# Designing a nanobody against a ParB/Sulfiredoxin domain protein

The target is a ParB/Sulfiredoxin domain-containing protein from Anaerolineae.

Target sequence: MLSLVTRRRPHLLPLDELARNIQPDQVAYLGLQDVPLKNIVGSAGRHRDYTQRFSPCVSDERSKERWRLIYTLAVSGAGFPPIEVYQWGDDYFVQNGHHRVSVAAHLGWSVIQAHVTLLPAPFPANVLFTQQLH

Starting nanobody, numbered sequentially rather than by an antibody scheme: QVQLVESGGGLVQAGDSLRLSCAASGRKVILHEMGWFRQAPGKERERVASIKVSFGGTDYADSVKGRFTISRDNAKRTLYLQMNTLKPEDTAVYYCAAKDMFDDDYWGQGTQVTVSS

Here is the predicted structure of the unmutated complex.
Amino acid sequence: MLSLVTRRRPHLLPLDELARNIQPDQVAYLGLQDVPLKNIVGSAGRHRDYTQRFSPCVSDERSKERWRLIYTLAVSGAGFPPIEVYQWGDDYFVQNGHHRVSVAAHLGWSVIQAHVTLLPAPFPANVLFTQQLH
Amino acid sequence: QVQLVESGGGLVQAGDSLRLSCAASGRKVILHEMGWFRQAPGKERERVASIKVSFGGTDYADSVKGRFTISRDNAKRTLYLQMNTLKPEDTAVYYCAAKDMFDDDYWGQGTQVTVSS
Repeated sequence: MLSLVTRRRPHLLPLDELARNIQPDQVAYLGLQDVPLKNIVGSAGRHRDYTQRFSPCVSDERSKERWRLIYTLAVSGAGFPPIEVYQWGDDYFVQNGHHRVSVAAHLGWSVIQAHVTLLPAPFPANVLFTQQLH
Repeated sequence: QVQLVESGGGLVQAGDSLRLSCAASGRKVILHEMGWFRQAPGKERERVASIKVSFGGTDYADSVKGRFTISRDNAKRTLYLQMNTLKPEDTAVYYCAAKDMFDDDYWGQGTQVTVSS
């Protein structure tokens, strides 16, 4: 029953479906950056586990406890470790730290600290693979 | 596809050092994390050490901290484990492992490390 409702929820954008042919020599680690939450749009491998607002689609007790721990770290001033993302164009896809993004969004943060790995740019919006025919 | 091949295992005496290597071959796969796991007879496989490919962040099991060092050569796509001050309890099959950007796991065949007292 929940699987039917879950299939109708908006999910994070799936990097593995959008960027299949990227080679290892085409990526570059950019270092630690503050990344705008508004530009975090997807996930590298866990797009089905979260909504587009990084709410868990399935929330068990262990997941709730992890979320609360991260929340406590955030509000106590201790902070939590930087997340890990891939940058694709102006968008970011989470490799690690989905709960940390969820907590940051809940707290109304505008940015989150991340280790950023740059992917080759997507095709420009005005470029076509083939000429329009017909 | 990533193929992982371990080398450098062997029989040594307590207090000795060994360096394990893991060569990653293949193409079209971006790895985000690599690590070493070990399994002793009759025990569950356990994580020994891991390293993040992008920024080099490392993590170690408590039992090996200060004795083992994980490192990587980006140019050669090779993972290393320097194991110093070996103890009989370090005796195990050591496995190289990797996780790609889409969280798919890859495992080597393992290399035996035996530490005699």

Every structure and binding outcome here is a computational prediction, with nothing measured in the lab.

## I30→R

What does arginine do at position 30 in CDR1? Computed binding goes down sharply from the starting design, our first baseline. The binder's I30 rests against the target's I22, Q23, P24 and V27, while the arginine candidate cannot be placed reliably. A long, charged side chain probably suits this largely nonpolar patch poorly.

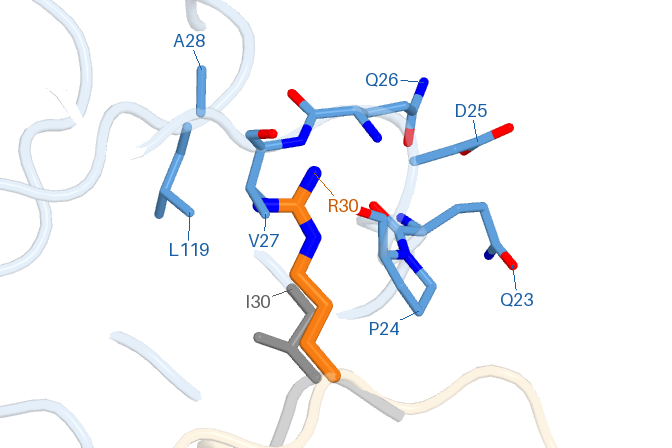
I30→R overlaid on the baseline pose near target Q23, P24 and V27, with the old side chain gray, the new one orange and target residues blue. Each close-up shows one of several predicted models, with close polar atoms joined by dashes; the text follows the consensus of the predictions, so the two can differ.

## R27→L and F55→M

How do leucine in CDR1 and methionine in CDR2 fare together? The pair is expected to hurt. In the baseline, binder R27 only grazes target Q23, whereas F55 lies against target Y29, E84 and H115. Losing that ring is a plausible cause, but the new pose is uncertain and neither mutation can be singled out.

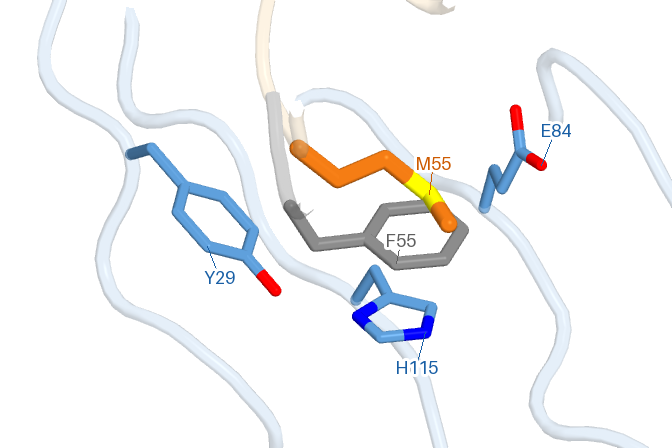
F55→M beside target Y29, E84 and H115.

## F55→L

What about leucine alone at 55? Computed binding drops steeply, and no dependable pose emerges. Leucine is hydrophobic but lacks phenylalanine's flat face, which suggests that the surface around target Y29 and H115 needs more than a greasy side chain.

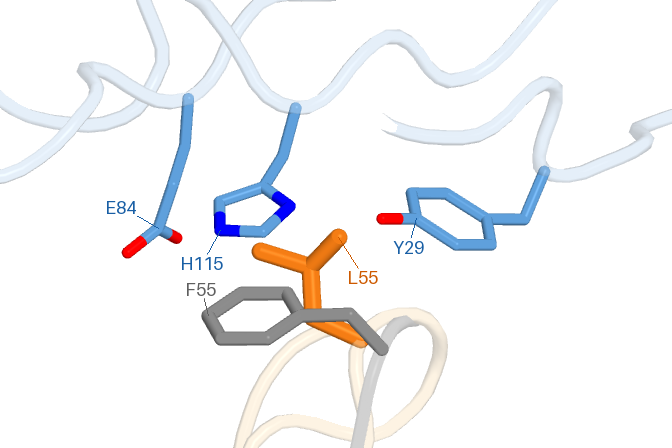
F55→L superimposed on the baseline pose, with target Y29, E84 and H115.

## S54→I and M101→W

What happens with larger side chains in both CDR2 and CDR3? They are expected to hurt badly, and the model cannot settle on a complex. Binder S54 originally touches target Y29. M101 nestles against target L15, Y86 and L119, and its backbone hydrogen-bonds to Q95. Tryptophan may be too bulky there, though isoleucine could share the blame.

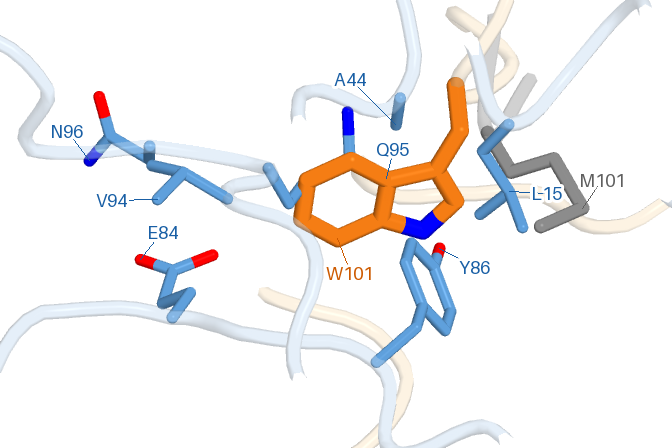
M101→W laid over the baseline pose, among target L15, Y86 and Q95.

## K52→Y

How does tyrosine do at this CDR2 position? Computed binding falls a long way. The binder's K52 forms a salt bridge with target E84, which neutral tyrosine cannot reproduce. The candidate has no trustworthy pose, but the missing charge pair is a likely explanation.

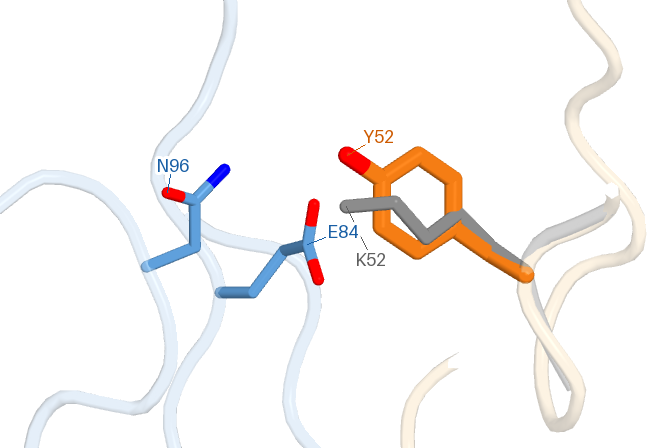
K52→Y on the baseline pose, near target E84 and N96.

## M101→I

And isoleucine at 101 in CDR3? It is expected to hurt severely, leaving the binder's placement unresolved. Methionine is slender and flexible, whereas isoleucine branches next to the backbone. That shape may fit poorly against target Y86 and L119, or disturb the backbone hydrogen bond to Q95.

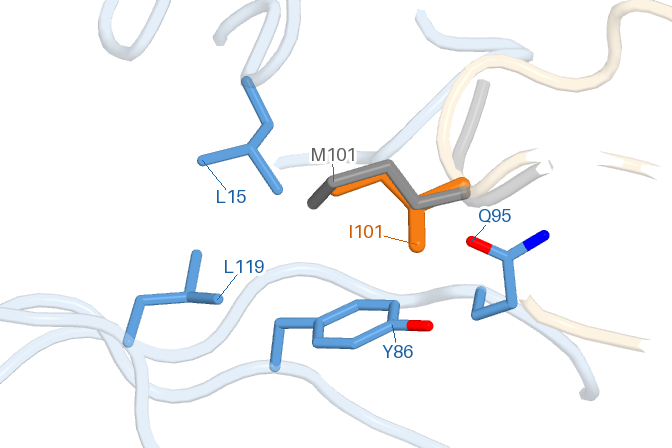
M101→I with target L15, Y86, Q95 and L119.

## F102→N

What does a polar side chain do at 102 in CDR3? Computed binding stays about level, so the baseline stands. F102 touches target L15 and D16, and asparagine keeps only D16. Binder M101 also loses its hydrogen bond to target Q95, while binder D103 picks up target G45. These shifts may offset one another, and the ring appears dispensable.

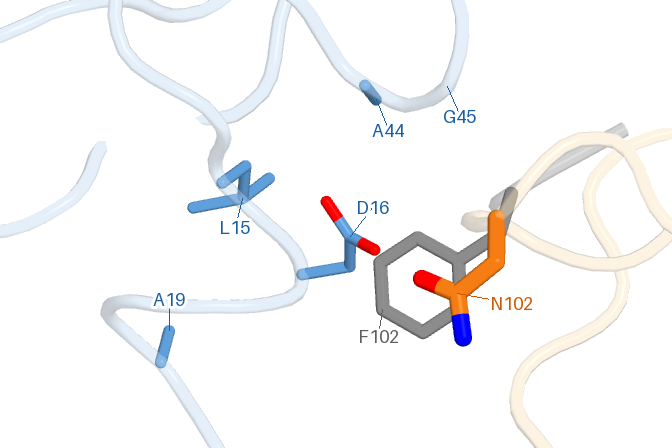
F102→N near target L15, D16 and G45.

## F55→Y and D105→S

How does tyrosine at 55 combine with serine in CDR3? Computed binding goes up, and this candidate becomes the baseline. The binder's Y55 retains the ring's contacts with target Y29, E84 and H115, and adds a hydrogen bond to E84. Neither aspartate nor serine at 105 touches the target consistently. The new hydroxyl is the more obvious explanation, but the two mutations are not tested separately.

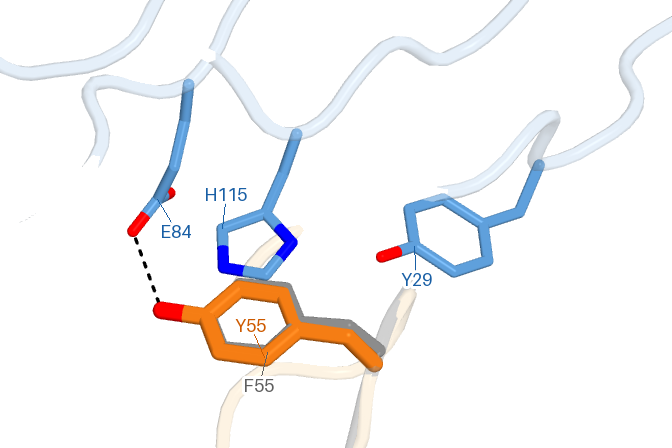
F55→Y alongside target Y29, E84 and H115.

## V29→Y and I30→M

What comes of changing two neighbors in CDR1? This combination is expected to hurt. Binder position 29 trades a faint contact with target P24 for packing against R20. M30 keeps target P24 and V27 and reaches Y86, but leaves I22 and Q23. Meanwhile, binder K28 loses target P24, and M101 loses its hydrogen bond to Q95. The new contacts apparently fail to make up for the old.

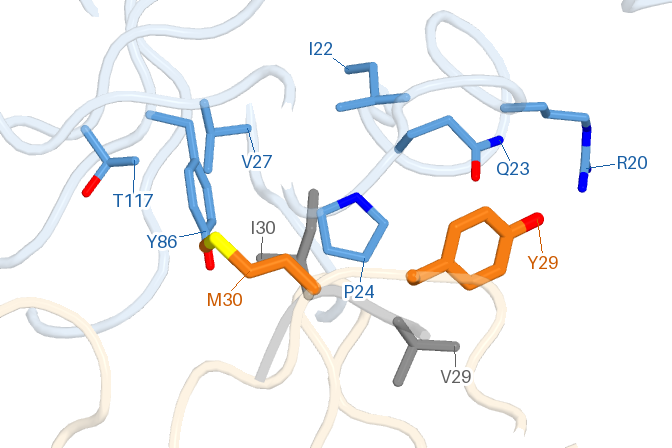
I30→M and V29→Y near target R20, I22, P24, V27 and Y86.

## K28→Y and Y55→S

What if CDR1 gains a tyrosine and CDR2 gives one up? Computed binding goes down heavily, with no credible pose. Binder K28 had rested on target P24, and Y55 on target Y29, E84 and H115. Serine has a hydroxyl but is probably too short to stand in for tyrosine, although the change at 28 may also contribute.

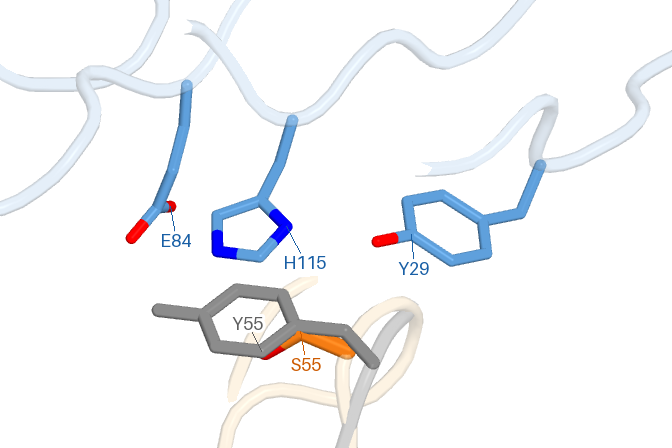
Y55→S overlaid on the baseline pose, with target Y29, E84 and H115.

## Y55→H and M101→L

How do histidine at 55 and leucine at 101 perform? Together they are expected to hurt a great deal, and the binding geometry becomes uncertain. Histidine offers a smaller ring to target Y29, E84 and H115. Leucine puts a branched side chain where methionine meets target Y86 and L119. This candidate alone cannot separate their effects.

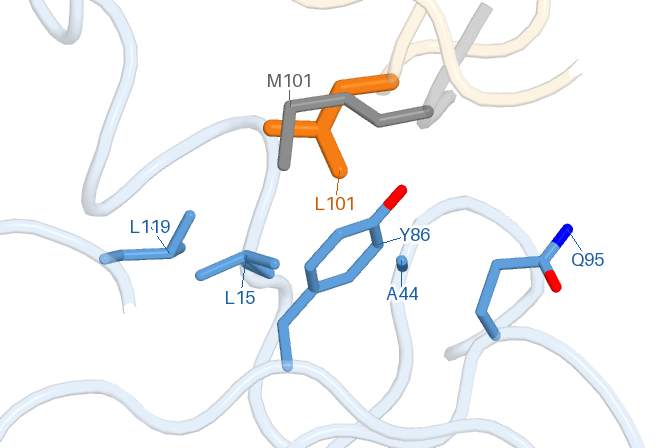
M101→L amid target L15, Y86, Q95 and L119.

## Y55→H and K99→R

What if histidine comes with arginine in CDR3 instead? Computed binding goes down. The binder's H55 still touches target Y29 and H115 and hydrogen-bonds to E84, but no longer packs against that glutamate. Position 99 makes no lasting target contact with either side chain. A hydrogen bond to E84 seems insufficient to match tyrosine.

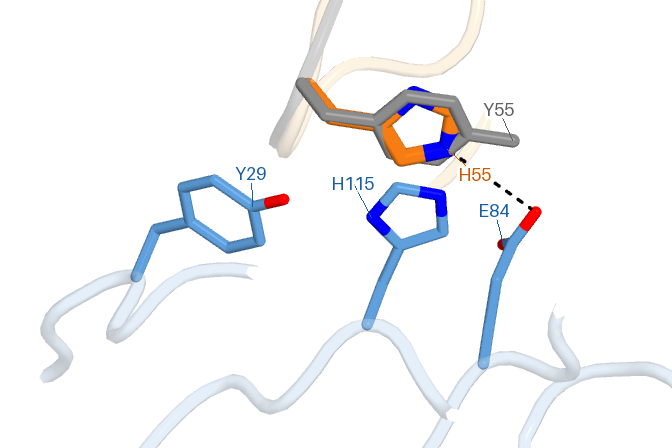
Y55→H, from the candidate with K99→R, beside target Y29, E84 and H115.

## Y55→H

What does histidine do by itself? It is expected to hurt. H55 keeps target Y29 and H115 but loses both the packing and the hydrogen bond with E84, perhaps because its reach is shorter. Histidine alone could therefore account for the decline seen with K99→R. The much larger drop with M101→L suggests that leucine carries its own cost.

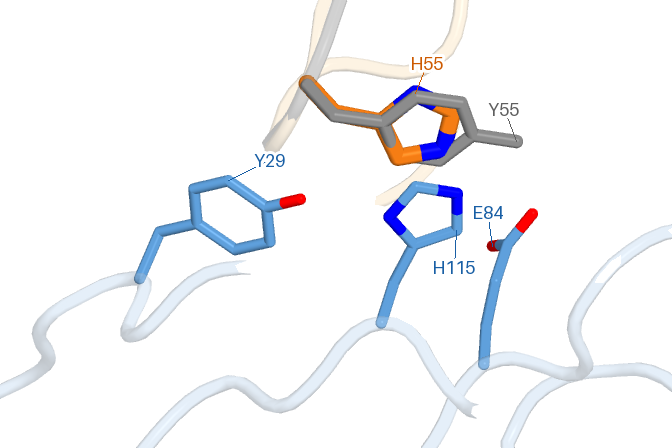
Y55→H alone, with target Y29, E84 and H115.

## S54→F

How does phenylalanine fare at 54 in CDR2? Computed binding rises, giving a new baseline. Where serine touched only target Y29, the ring spreads across V27, Y29, Y86 and T117. Binder D103 also gains a hydrogen bond to target Q95. Phenylalanine probably covers a fairly hydrophobic strand surface that serine left open.

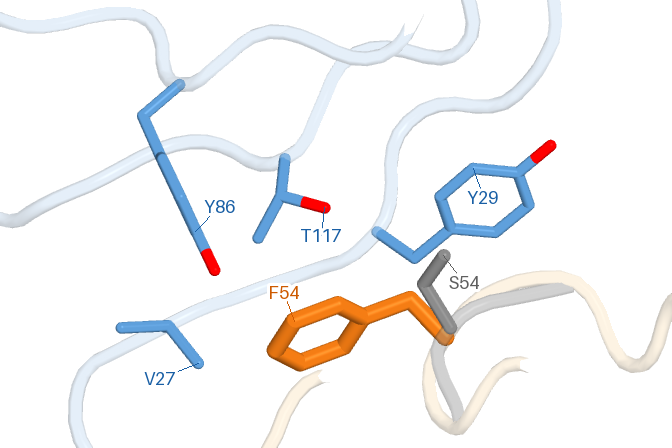
S54→F against target V27, Y29, Y86 and T117.

## Y55→L

With F54 next door, what does leucine do at 55? Computed binding plunges, and the model finds no convincing arrangement. Leucine offers neither a ring for target Y29 and H115 nor a hydroxyl for E84. The neighboring phenylalanine does not appear to compensate.

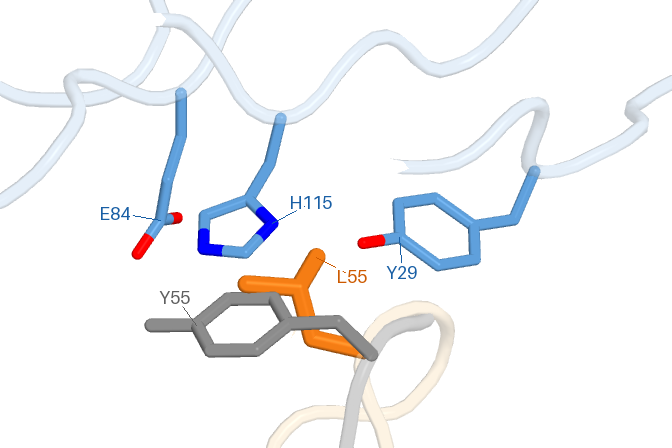
Y55→L placed on the baseline pose, near target Y29, E84 and H115.

## H32→R and M101→F

What about arginine in CDR1 with phenylalanine in CDR3? These mutations are expected to hurt greatly, and the pose is unreliable. In the baseline, binder H32 and the M101 backbone both hydrogen-bond to target Q95, and H32 also packs against it. Either larger side chain could upset that arrangement.

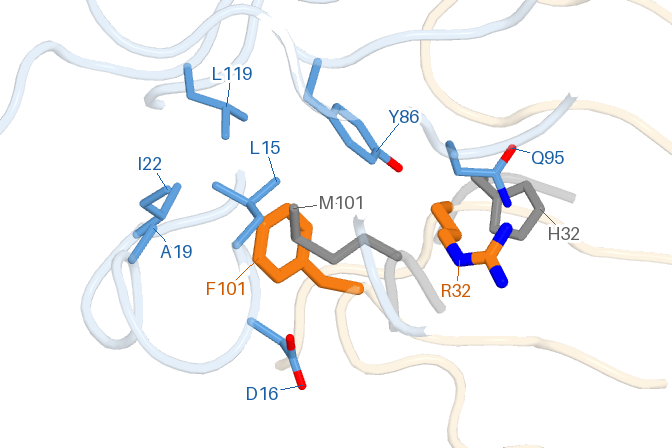
M101→F and H32→R around target L15, Y86, Q95 and L119.

## I30→V

What happens when position 30 loses a carbon? The mutation is expected to help and is carried forward. Valine keeps target I22 and P24 but gives up Q23, while binder M101 gains contact with I22. The smaller side chain may let the loops settle more closely, though the contacts do not fully explain the gain.

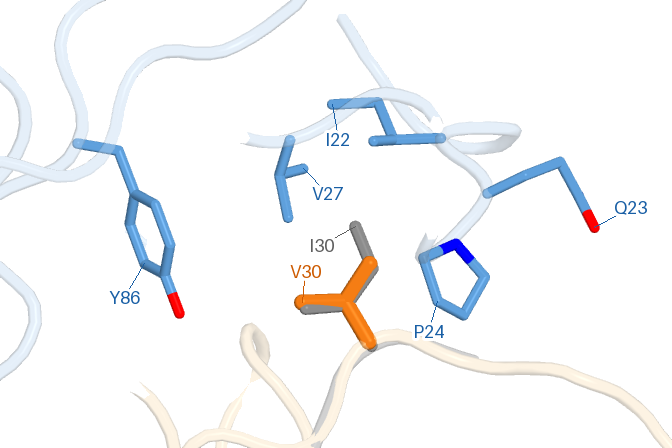
I30→V near target I22, Q23 and P24.

## What this target wants

The best design carries I30→V, S54→F, F55→Y and D105→S. Its computed binding is far above that of the starting nanobody, and the modelled interface is of moderate confidence.

Final sequence: QVQLVESGGGLVQAGDSLRLSCAASGRKVVLHEMGWFRQAPGKERERVASIKVFYGGTDYADSVKGRFTISRDNAKRTLYLQMNTLKPEDTAVYYCAAKDMFDDSYWGQGTQVTVSS

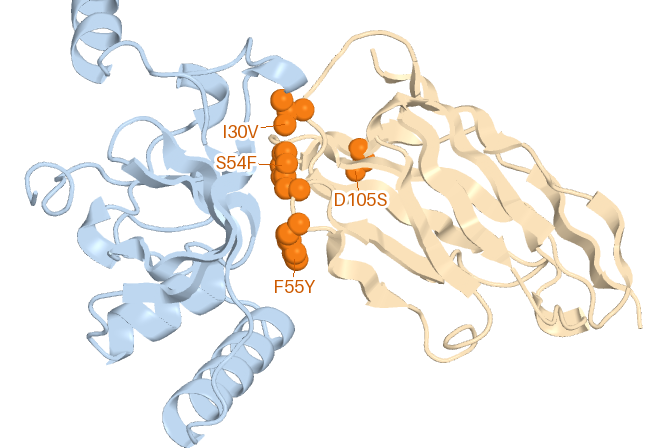
The final complex, with the target pale blue, the binder pale orange and side chains that differ from the start as orange spheres.

In CDR2, the predictions favor a positive charge at 52, paired with target E84, and two aromatic rings. Phenylalanine at 54 covers target Y29, Y86 and T117. Tyrosine at 55 meets target Y29 and H115 while hydrogen-bonding to E84. They disfavor tyrosine at 52 and leucine or histidine at 55, and candidates with methionine or serine at 55 also score lower.

In CDR1, they favor a compact hydrophobic residue at 30, against target I22 and P24, and argue against arginine there. The best design also keeps K28 on target P24 and H32 on target Q95.

In CDR3, they favor flexible methionine at 101, against target I22, Y86 and L119, with its backbone joining binder H32 and D103 in hydrogen-bonding to target Q95. Every candidate with a branched or aromatic replacement at 101 is predicted to bind much more weakly, although only isoleucine is tested alone. Position 102 looks more forgiving, accepting asparagine with little computed change.